User: I have a minibinder of 76 residues and its target, a phage protein from Gemmataceae. I want to learn what makes the binder better by following edits one round at a time, each made on the best design so far, which I'll call the baseline.
Target sequence: MRPRYLHQEFDRCLLSLDGHDYPTEYRWLRAHGFKGLTPWHCLDDASVAAGWRREFAAEAGGGSIPVRDILPFAYAQHTDDVAGFVVSGGTVTPQVCVAHLTWSGKPEEPGWPSCVLFPGVWDWFRAACAESQEWCSPEELTDLTDNIMD
Starting binder sequence: MTPAERFALRRAVFRARYLAKQGEISPELKDEMIAGAIPTPLPDGDTVVRAFSEDGELLAVARVNPIGRSRFELLV

Structure prediction before any mutation:
């Protein structure tokens, strides 16, 4: 039996993690079929999402950014950027953190990892659309289907 | 090719495309890196992707963990 939502694959979406529900506005996007928008890819494997949560917490433990915990929902395909809802005091908030977690061999530098904060997922989505527009080209479209060596 | 190798290879390939888009490498170097990219699984679950030139010179290295987080070094 299919769920009551519009998108047939909605019941395969990751809509809770570690006892937290993802916010309604994210569920809304997923119900309408949003799976990603280059470079962003929605996370649907709980173990992978939990892994990104742990990686973020380990880096944020150094105290260089104001966010200590997130509930990840997307990662960038070609960077180590992760987007997640800020978790504060054990509660998922509507605020979104985009964290840059690419290791560059300079772990002693102040301000790494870095993050950008959005008031909510719609603010993040608008930014993601603008970013994706910069990627949109015939070459990138071809490369989305390009062969991986084997 | 195993799923882990394919995943890591795709990450590395998309990274090369990103670098070319940013003007950090030429389109020709990007194509050479992609053509010469070889994934090697490691015992700890990471995969190393090395990009070799046609002449066998190591151009770049990426180490990708199972969730997709990576370390990337351009060597040229």
């Amino acid at each position: 039996m299919r769920p009551r939502y519009l998108h047939q694959e909605f019941d395969r979406c990751l809509l809770s993690l570690d006892g937290h529900d993802y916010p309604t506005e994210y569920r809304w996007l997923r119900a309408h079929g949003f799976k990603g928008l280059t470079p962003w890819h929605c996370l649907d494997d709980a173990s992978v999402a939990a892994g990104w949560r742990r990686e973020f917490a380990a880096e944020a433990g150094g105290g260089s950014i104001p966010v200590r915990d997130i509930l990840p929902f997307a990662y960038a395909q070609h960077t180590d950027d992760v987007a997640g809802f800020v978790v504060s005091g054990g509660t998922v908030t509507p605020q979104v953190c985009v964290a840059h977690l690419t290791w560059s061999g300079k772990p002693e530098e102040p301000g790494w990892p870095s993050c950008v904060l959005f008031p909510g997922v719609w603010d993040w989505f608008r930014a993601a659309c603008a970013e994706s527009q910069e990627w949109c080209s015939p070459e990138e479209l071809t490369d989305l289907t390009d062969n991986i060596m084997d | 090719m195993t799923p882990a190798e394919r995943f890591a290879l795709r990450r590395a390939v998309f990274r090369a495309r990103y670098l070319a888009k940013q003007g950090e490498i030429s389109p020709e170097l990007k194509d050479e890196m992609i053509a010469g990219a070889i994934p090697t699984p490691l015992p700890d679950g990471d995969t190393v992707v090395r990009a070799f030139s046609e002449d066998g010179e190591l151009l770049a290295v990426a180490r990708v963990n199972p969730i997709g987080r990576s370390r990337f070094e351009l060597l040229v």
Where does the binder sit?

Advisor: Helix 1 of the binder lies across two parts of the target: the stretch from Y75 to D80, and an acidic helix that includes E139, E140 and D143. Binder strand 4 and the loop before it reach a second target helix, with W52, E55 and E59, and the loop from L101 to S104. Both the structures and the verdicts here come from a prediction model, which scores each variant's interface; nothing has been measured, so real binding is unknown.

User: Start with helix 1 of the binder. If I introduce F to Y at position 14, does binding go down?

Advisor: No, it is predicted to hold steady, so the baseline stays as it is. The binder's F14 rests against Q77 and H78 of the target. Y14 keeps both, adds T38 and forms a hydrogen bond with Q77. The ring survives the swap, and the extra polar contact seems to add little overall.

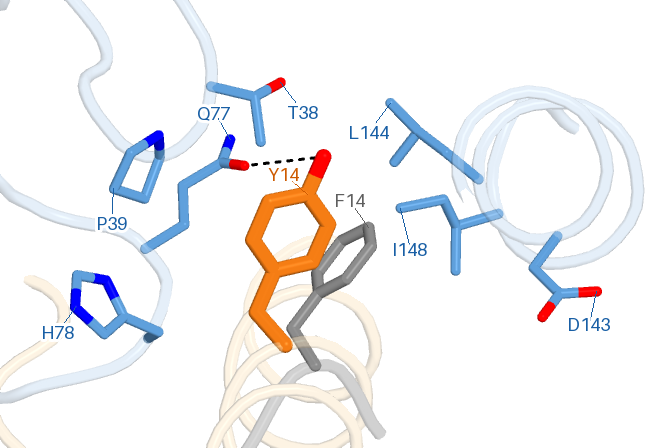
F to Y at position 14 of the binder, old side chain gray and new one orange, with target residues including T38, Q77 and H78 in blue. The close-ups each come from a single predicted structure, whose polar contacts are dashed; the text goes by what most predictions agree on, which may be fewer bonds.

User: Next come two edits together: R to T at position 10, in helix 1, and A to S at position 35, in helix 2. Is the double variant a stronger binder than the baseline?

Advisor: No, the prediction makes it equivalent, and the baseline is unchanged. R10 lies against the target's I148, while the shorter T10 has only a marginal contact with Q77. Position 35 has no steady target contact with either residue. The likely reading is that R10's contact contributes little in this design.

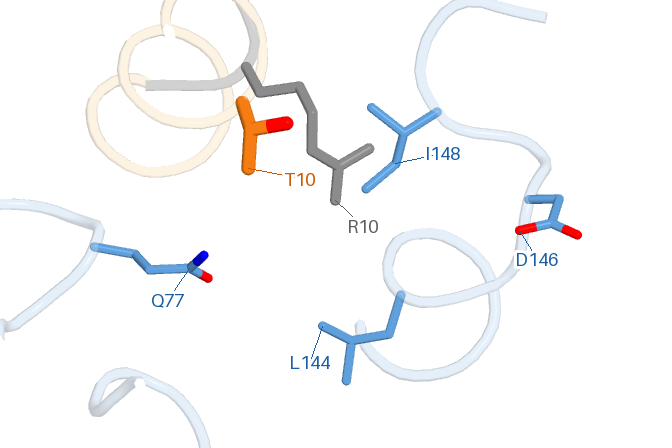
R to T at position 10 of the binder, near target residues Q77, L144 and I148.

User: Now R to H at position 17, in helix 1, together with G to I at position 68, in strand 4. How should this variant be ranked against the baseline?

Advisor: Below it, by prediction, so neither edit is kept. R17 forms a salt bridge with D143 on the target's acidic helix, and G68 sits close to W52 and D80 with only slight contact. In the variant neither new side chain is placed reliably, so the contacts can't say which edit does the harm.

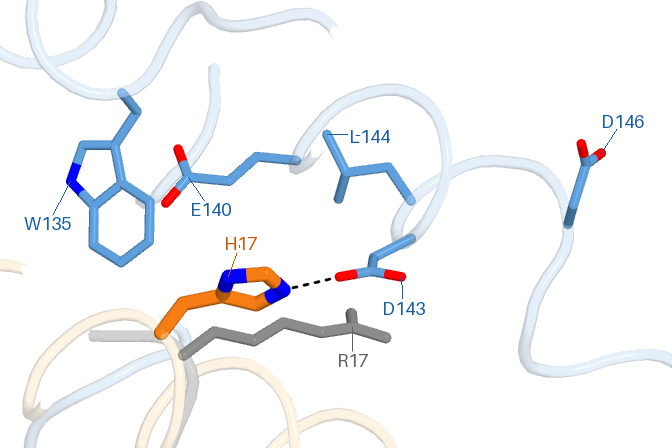
R to H at position 17 of the binder, near target residues W135, E140 and D143.

User: I'm worried that G to F at position 68, on its own, might wreck binding. Should I be?

Advisor: Yes, binding is predicted to worsen, and G68 stays. Glycine has no side chain to fit in beside W52 and D80. F68 brings a large ring, and the model finds no dependable position for it. Lack of room is a reasonable inference, though no specific clash can be read from the contacts.

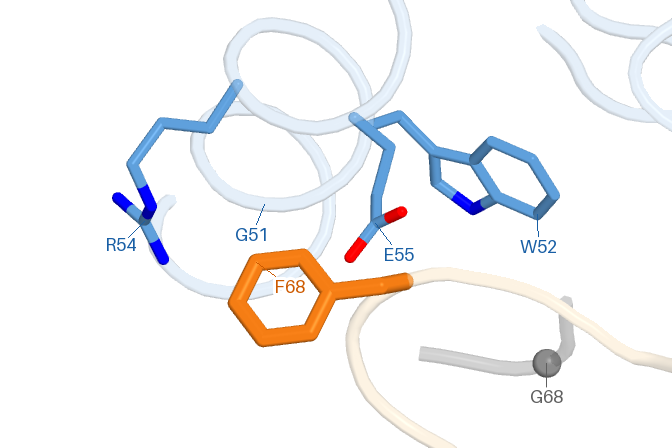
G to F at position 68 of the binder, laid onto the earlier design's pose, near target residues G51, W52 and E55.

User: Back to position 17. If I introduce R to K there, does binding go down?

Advisor: No, it is expected to stay level, and the baseline keeps R17. The arginine pairs with D143. K17 forms salt bridges with both E140 and D143 and also lies along W135. Either side chain brings positive charge to an acidic surface, which probably explains why they rank alike.

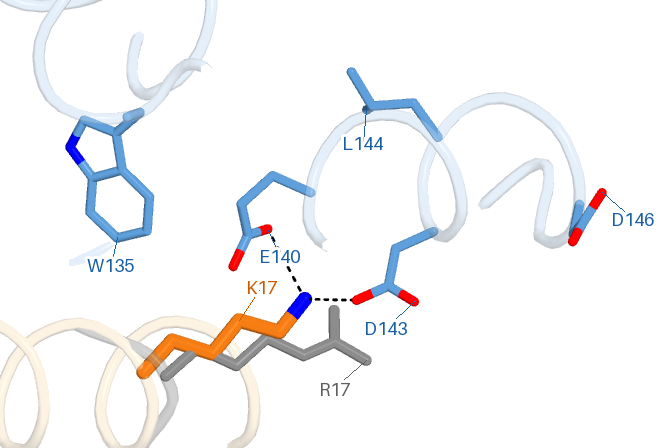
R to K at position 17 of the binder, near target residues W135, E140 and D143.

User: Turn to strand 4. Is the variant with R to E at position 69 a stronger binder than the baseline?

Advisor: No, it is predicted to be weaker, so R69 remains. R69 sits among three target acids, forming salt bridges with E55 and E59 and touching D80, and its side chain also hydrogen-bonds to the backbone of L101. E69 has no trustworthy placement. Putting negative charge among those acids likely causes repulsion.

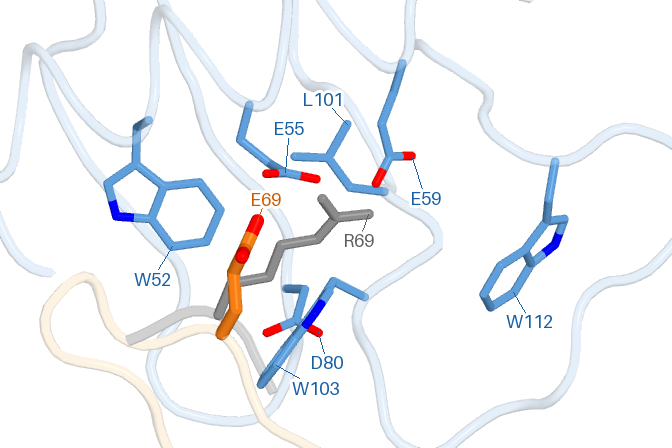
R to E at position 69 of the binder, near target residues E55, E59, D80 and L101.

User: And R to Y at the same position, 69? How should that be ranked against the baseline?

Advisor: Below it, again by prediction, and R69 stays. Tyrosine is neutral, so it avoids the repulsion expected of glutamate, but it can't form R69's salt bridges with E55 and E59 either. The model is unsure where Y69 goes. Losing the positive charge is the likeliest common thread between the two edits.

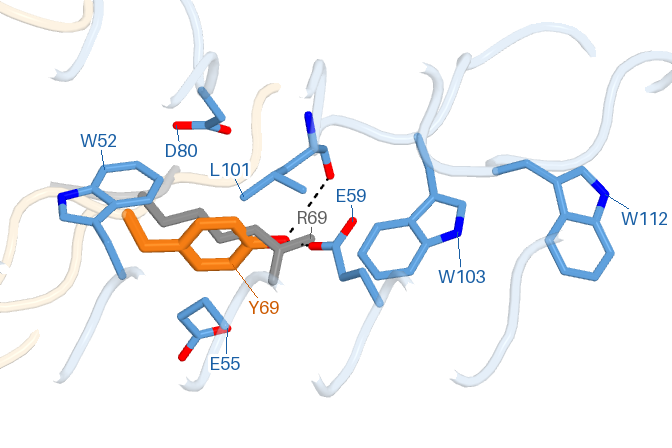
R to Y at position 69 of the binder, near target residues W52, E55, E59 and D80.

User: I'm worried that R to H at position 17, this time alone, might wreck binding. Should I be?

Advisor: No, the prediction is that binding is left alone, and the baseline doesn't change. H17 gives up R17's salt bridge but hydrogen-bonds to E140 and D143 and rests against E139 and E140. A polar side chain that suits acids seems to be enough here. This also casts light on the earlier pair with G to I at position 68: the glycine edit becomes the likelier source of that loss.

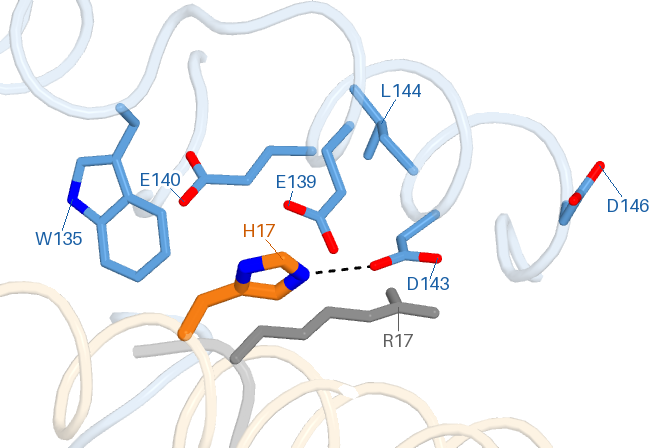
R to H at position 17 of the binder, near target residues E139, E140 and D143.

User: In helix 2, if I introduce G to A at position 36, does binding go down?

Advisor: No, it is modelled as holding steady, and G36 stays in the baseline. Neither G36 nor A36 has a steady contact with the target. Elsewhere, R15 gains contact with H78 while K21 loses its contact with W135. A small edit away from the interface would be expected to matter little.

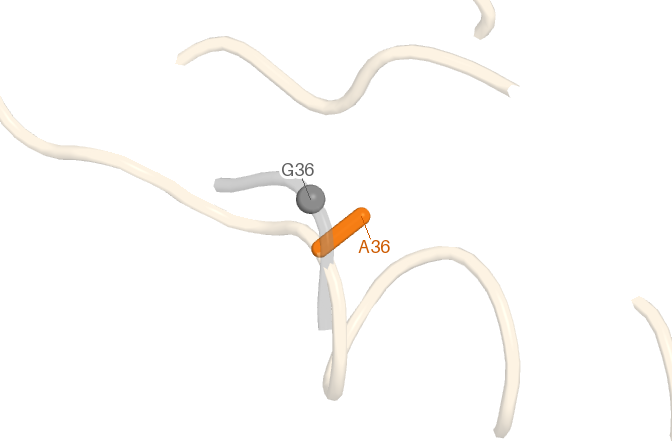
G to A at position 36 of the binder, with no target residue close enough to be drawn.

User: Position 17 once more, now with the opposite charge. Is the R to E variant a stronger binder than the baseline?

Advisor: No, it is predicted to be weaker, and R17 is kept. R17's partner is D143, with E140 close by. E17 would face them with a negative charge of its own, and the model can't place it with confidence. Repulsion is the natural inference, and it fits K and H being tolerated here.

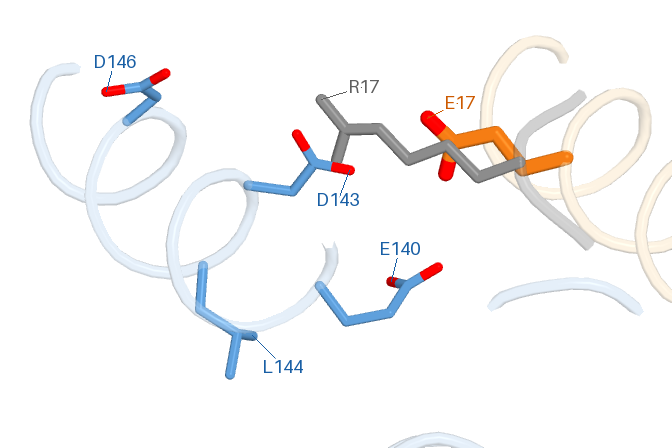
R to E at position 17 of the binder, near target residues E140 and D143.

User: Two helix 1 edits together: F to Q at position 14 and K to V at position 21. How should the variant be ranked against the baseline?

Advisor: Below it, according to the prediction, so both original residues stay. F14 covers Q77 and H78 with its ring. K21 hydrogen-bonds to the backbone of E134 and lies against W135. Q14 lacks the ring and V21 lacks the charged end, but neither has a clear pose, and the two effects can't be separated.

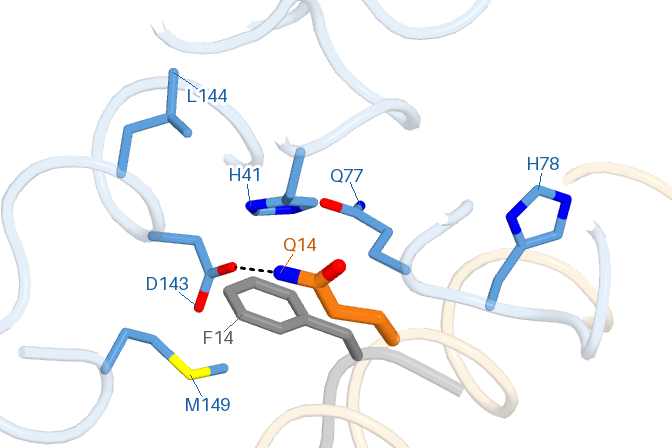
F to Q at position 14 of the binder, near target residues Q77, H78 and L144.

User: I'm worried that R to H at position 15 plus K to I at position 21, both in helix 1, might wreck binding. Should I be?

Advisor: Yes, binding is predicted to worsen, and the baseline stands. R15 hydrogen-bonds to the backbone of H78, and K21 does the same with E134. I21 has no polar group to replace that bond. H15 could still make one, but neither new residue is placed convincingly, so the blame can't be divided.

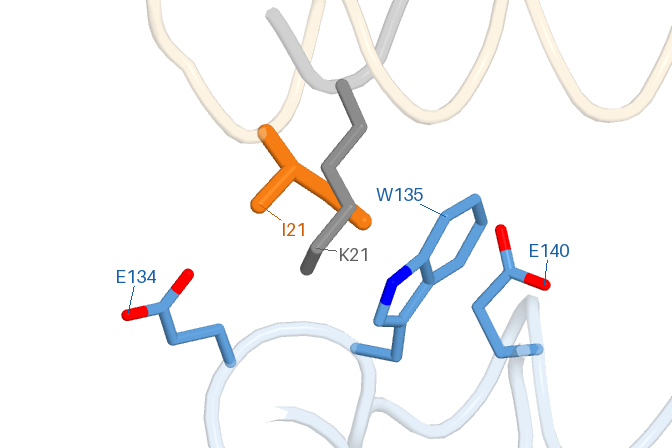
K to I at position 21 of the binder, near target residues E134, W135 and E140.

User: If I introduce F to W at position 14, in helix 1, along with A to F at position 62, in strand 3, does binding go down?

Advisor: No, it is predicted to go up, so W14 and F62 both enter the baseline. F14 touches Q77 and H78; W14 keeps those and extends to T38, W135 and E140. A larger aromatic surface is a plausible reason. Position 62 has no steady target contact before or after, and its share of the gain is unknown.

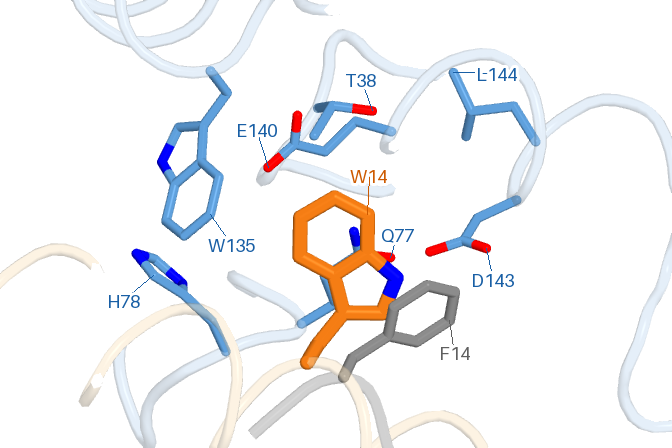
F to W at position 14 of the binder, near target residues T38, Q77, H78, W135 and E140.

User: Then take position 14 alone. Is the W to F variant, with F62 kept, a stronger binder than the new baseline?

Advisor: No, it is predicted to be weaker, so W14 stays. F14 still reaches T38, Q77, H78 and W135 but loses E140. This isolates position 14: with F62 in place, tryptophan is favored over phenylalanine, probably for its larger surface. What F62 does by itself remains untested.

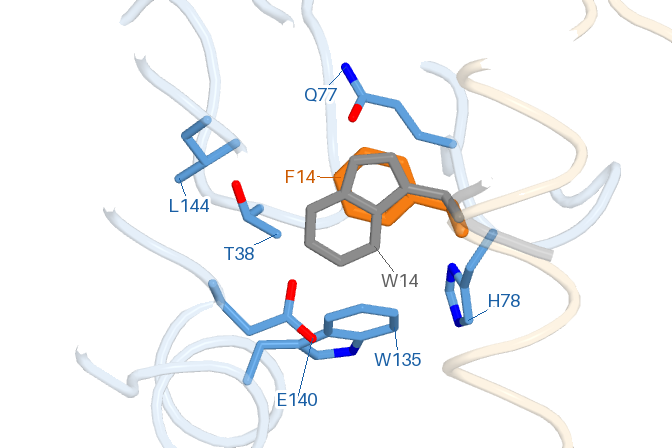
W to F at position 14 of the binder, near target residues T38, Q77, H78, W135 and E140.

User: In strand 4, how should S to T at position 70 be ranked against the baseline?

Advisor: Far above it, by prediction, and T70 joins the baseline. S70 hydrogen-bonds to D80 through both its backbone and its side chain; T70 keeps only the backbone bond. Meanwhile R10 gains contact with Q77, R15 with T79, and R11 a hydrogen bond to the backbone of A76. These helix 1 contacts may help, but nothing at position 70 itself explains so large a gain.

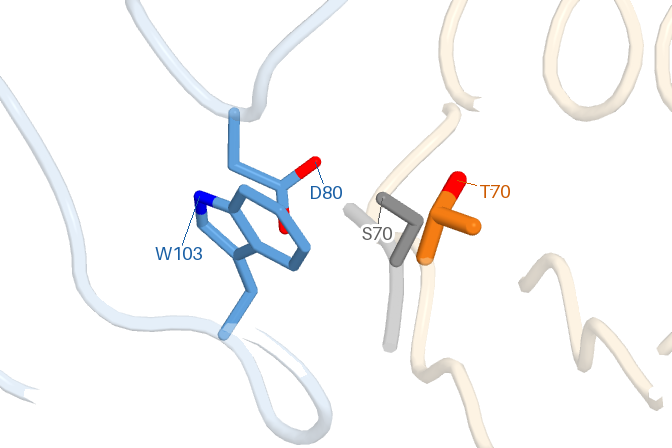
S to T at position 70 of the binder, near target residues D80 and W103.

User: I'm worried that E to R at position 24, in a loop, combined with T to A at position 70, might wreck binding. Should I be?

Advisor: Yes, the prediction is a large drop, so E24 and T70 stay. E24 has no steady contact, and R24 only grazes the target's E109. A70 retains the backbone hydrogen bond to D80, yet R10 and R15 lose their contacts with Q77 and T79. Alanine's smaller side chain may matter, but the edits come together and the cause stays open.

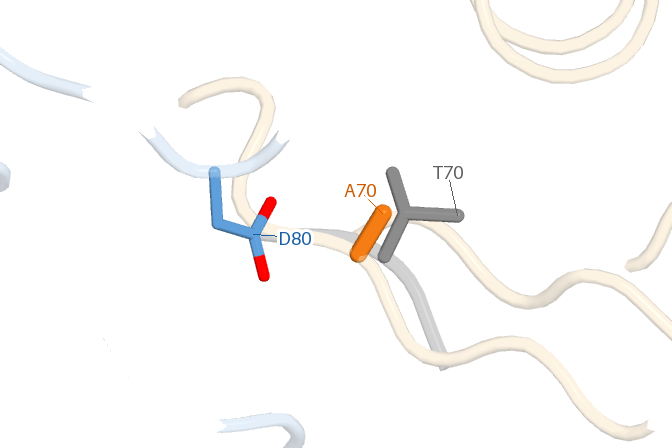
T to A at position 70 of the binder, near target residue D80.

User: If I introduce R to E at position 11, in helix 1, does binding go down?

Advisor: Yes, it is predicted to drop sharply, and R11 stays. R11 forms a salt bridge with D80, hydrogen-bonds to the backbone of A76, Q77 and T79, and rests against Y75. E11 keeps only hydrogen bonds and contact around Y75 and Q77. Swapping positive for negative charge near D80 likely turns attraction into repulsion.

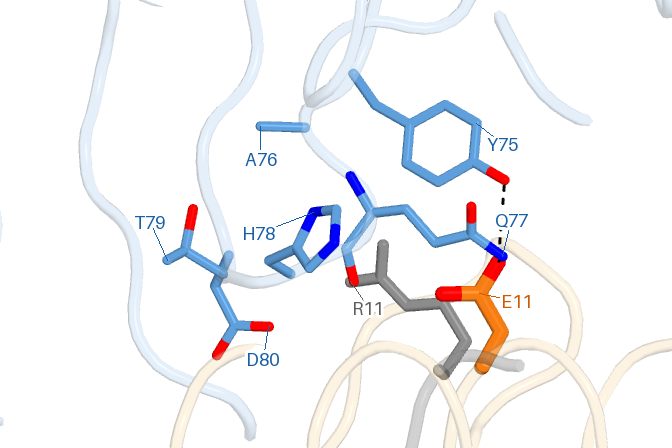
R to E at position 11 of the binder, near target residues Y75, A76, Q77, T79 and D80.

User: Is the variant with R to D at position 71, in strand 4, a stronger binder than the baseline?

Advisor: Yes, it is predicted to be stronger, and D71 enters the baseline. R71 merely rests against S104. D71 keeps that contact and its side chain adds a hydrogen bond to the backbone of S104, a likely part of the gain. Nearby, Y18 and L19 pick up P107, while Y18 leaves W135.

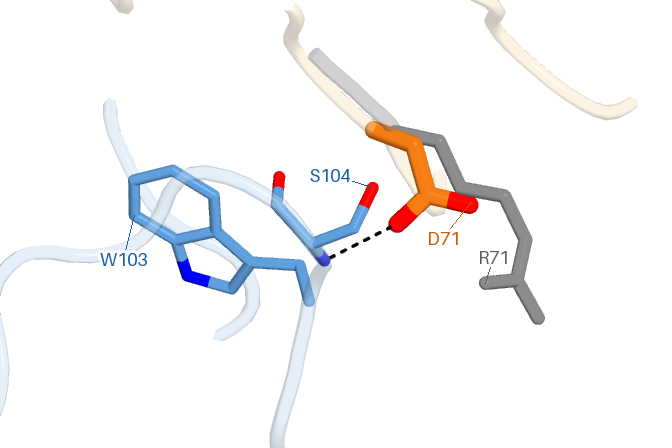
R to D at position 71 of the binder, near target residues W103 and S104.

User: Which design is the best overall, then?

Advisor: This last one, carrying W14, F62, T70 and D71. It is predicted to bind far better than the starting design, and its modelled interface is confident.
Final binder sequence: MTPAERFALRRAVWRARYLAKQGEISPELKDEMIAGAIPTPLPDGDTVVRAFSEDGELLAVFRVNPIGRTDFELLV

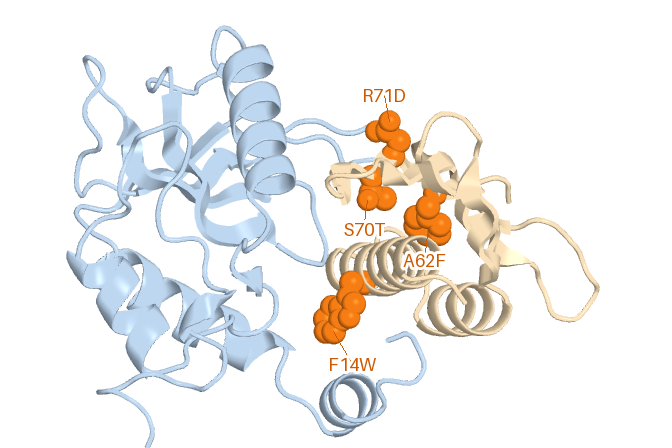
The whole final complex, with the target in pale blue, the binder in pale orange and the side chains that differ from the start as orange spheres.

User: What does this target want from a binder?

Advisor: Above all, the predictions favor positive charge against its acids. Keep R11 facing D80 and the backbone from A76 to T79, and R69 among E55, E59 and D80. Position 17, by E140 and D143, accepts R, K or H. Avoid glutamate at all three, and tyrosine at 69 as well.

Position 14 wants a broad aromatic: W is favored over F, while Y only matches F in the starting design. At 70, T is strongly favored over S; A looks poor, though it was only tried alongside R24. At 71, D suits the backbone of S104, so an acid can help where it has a hydrogen bond to make rather than acids to face.

Leave G68 without a side chain: F is predicted to hurt, and I probably does too. Keeping R15 and K21 is the cautious choice, since their replacements fail only in combinations. F62 belongs to the best design, but its own effect is unresolved.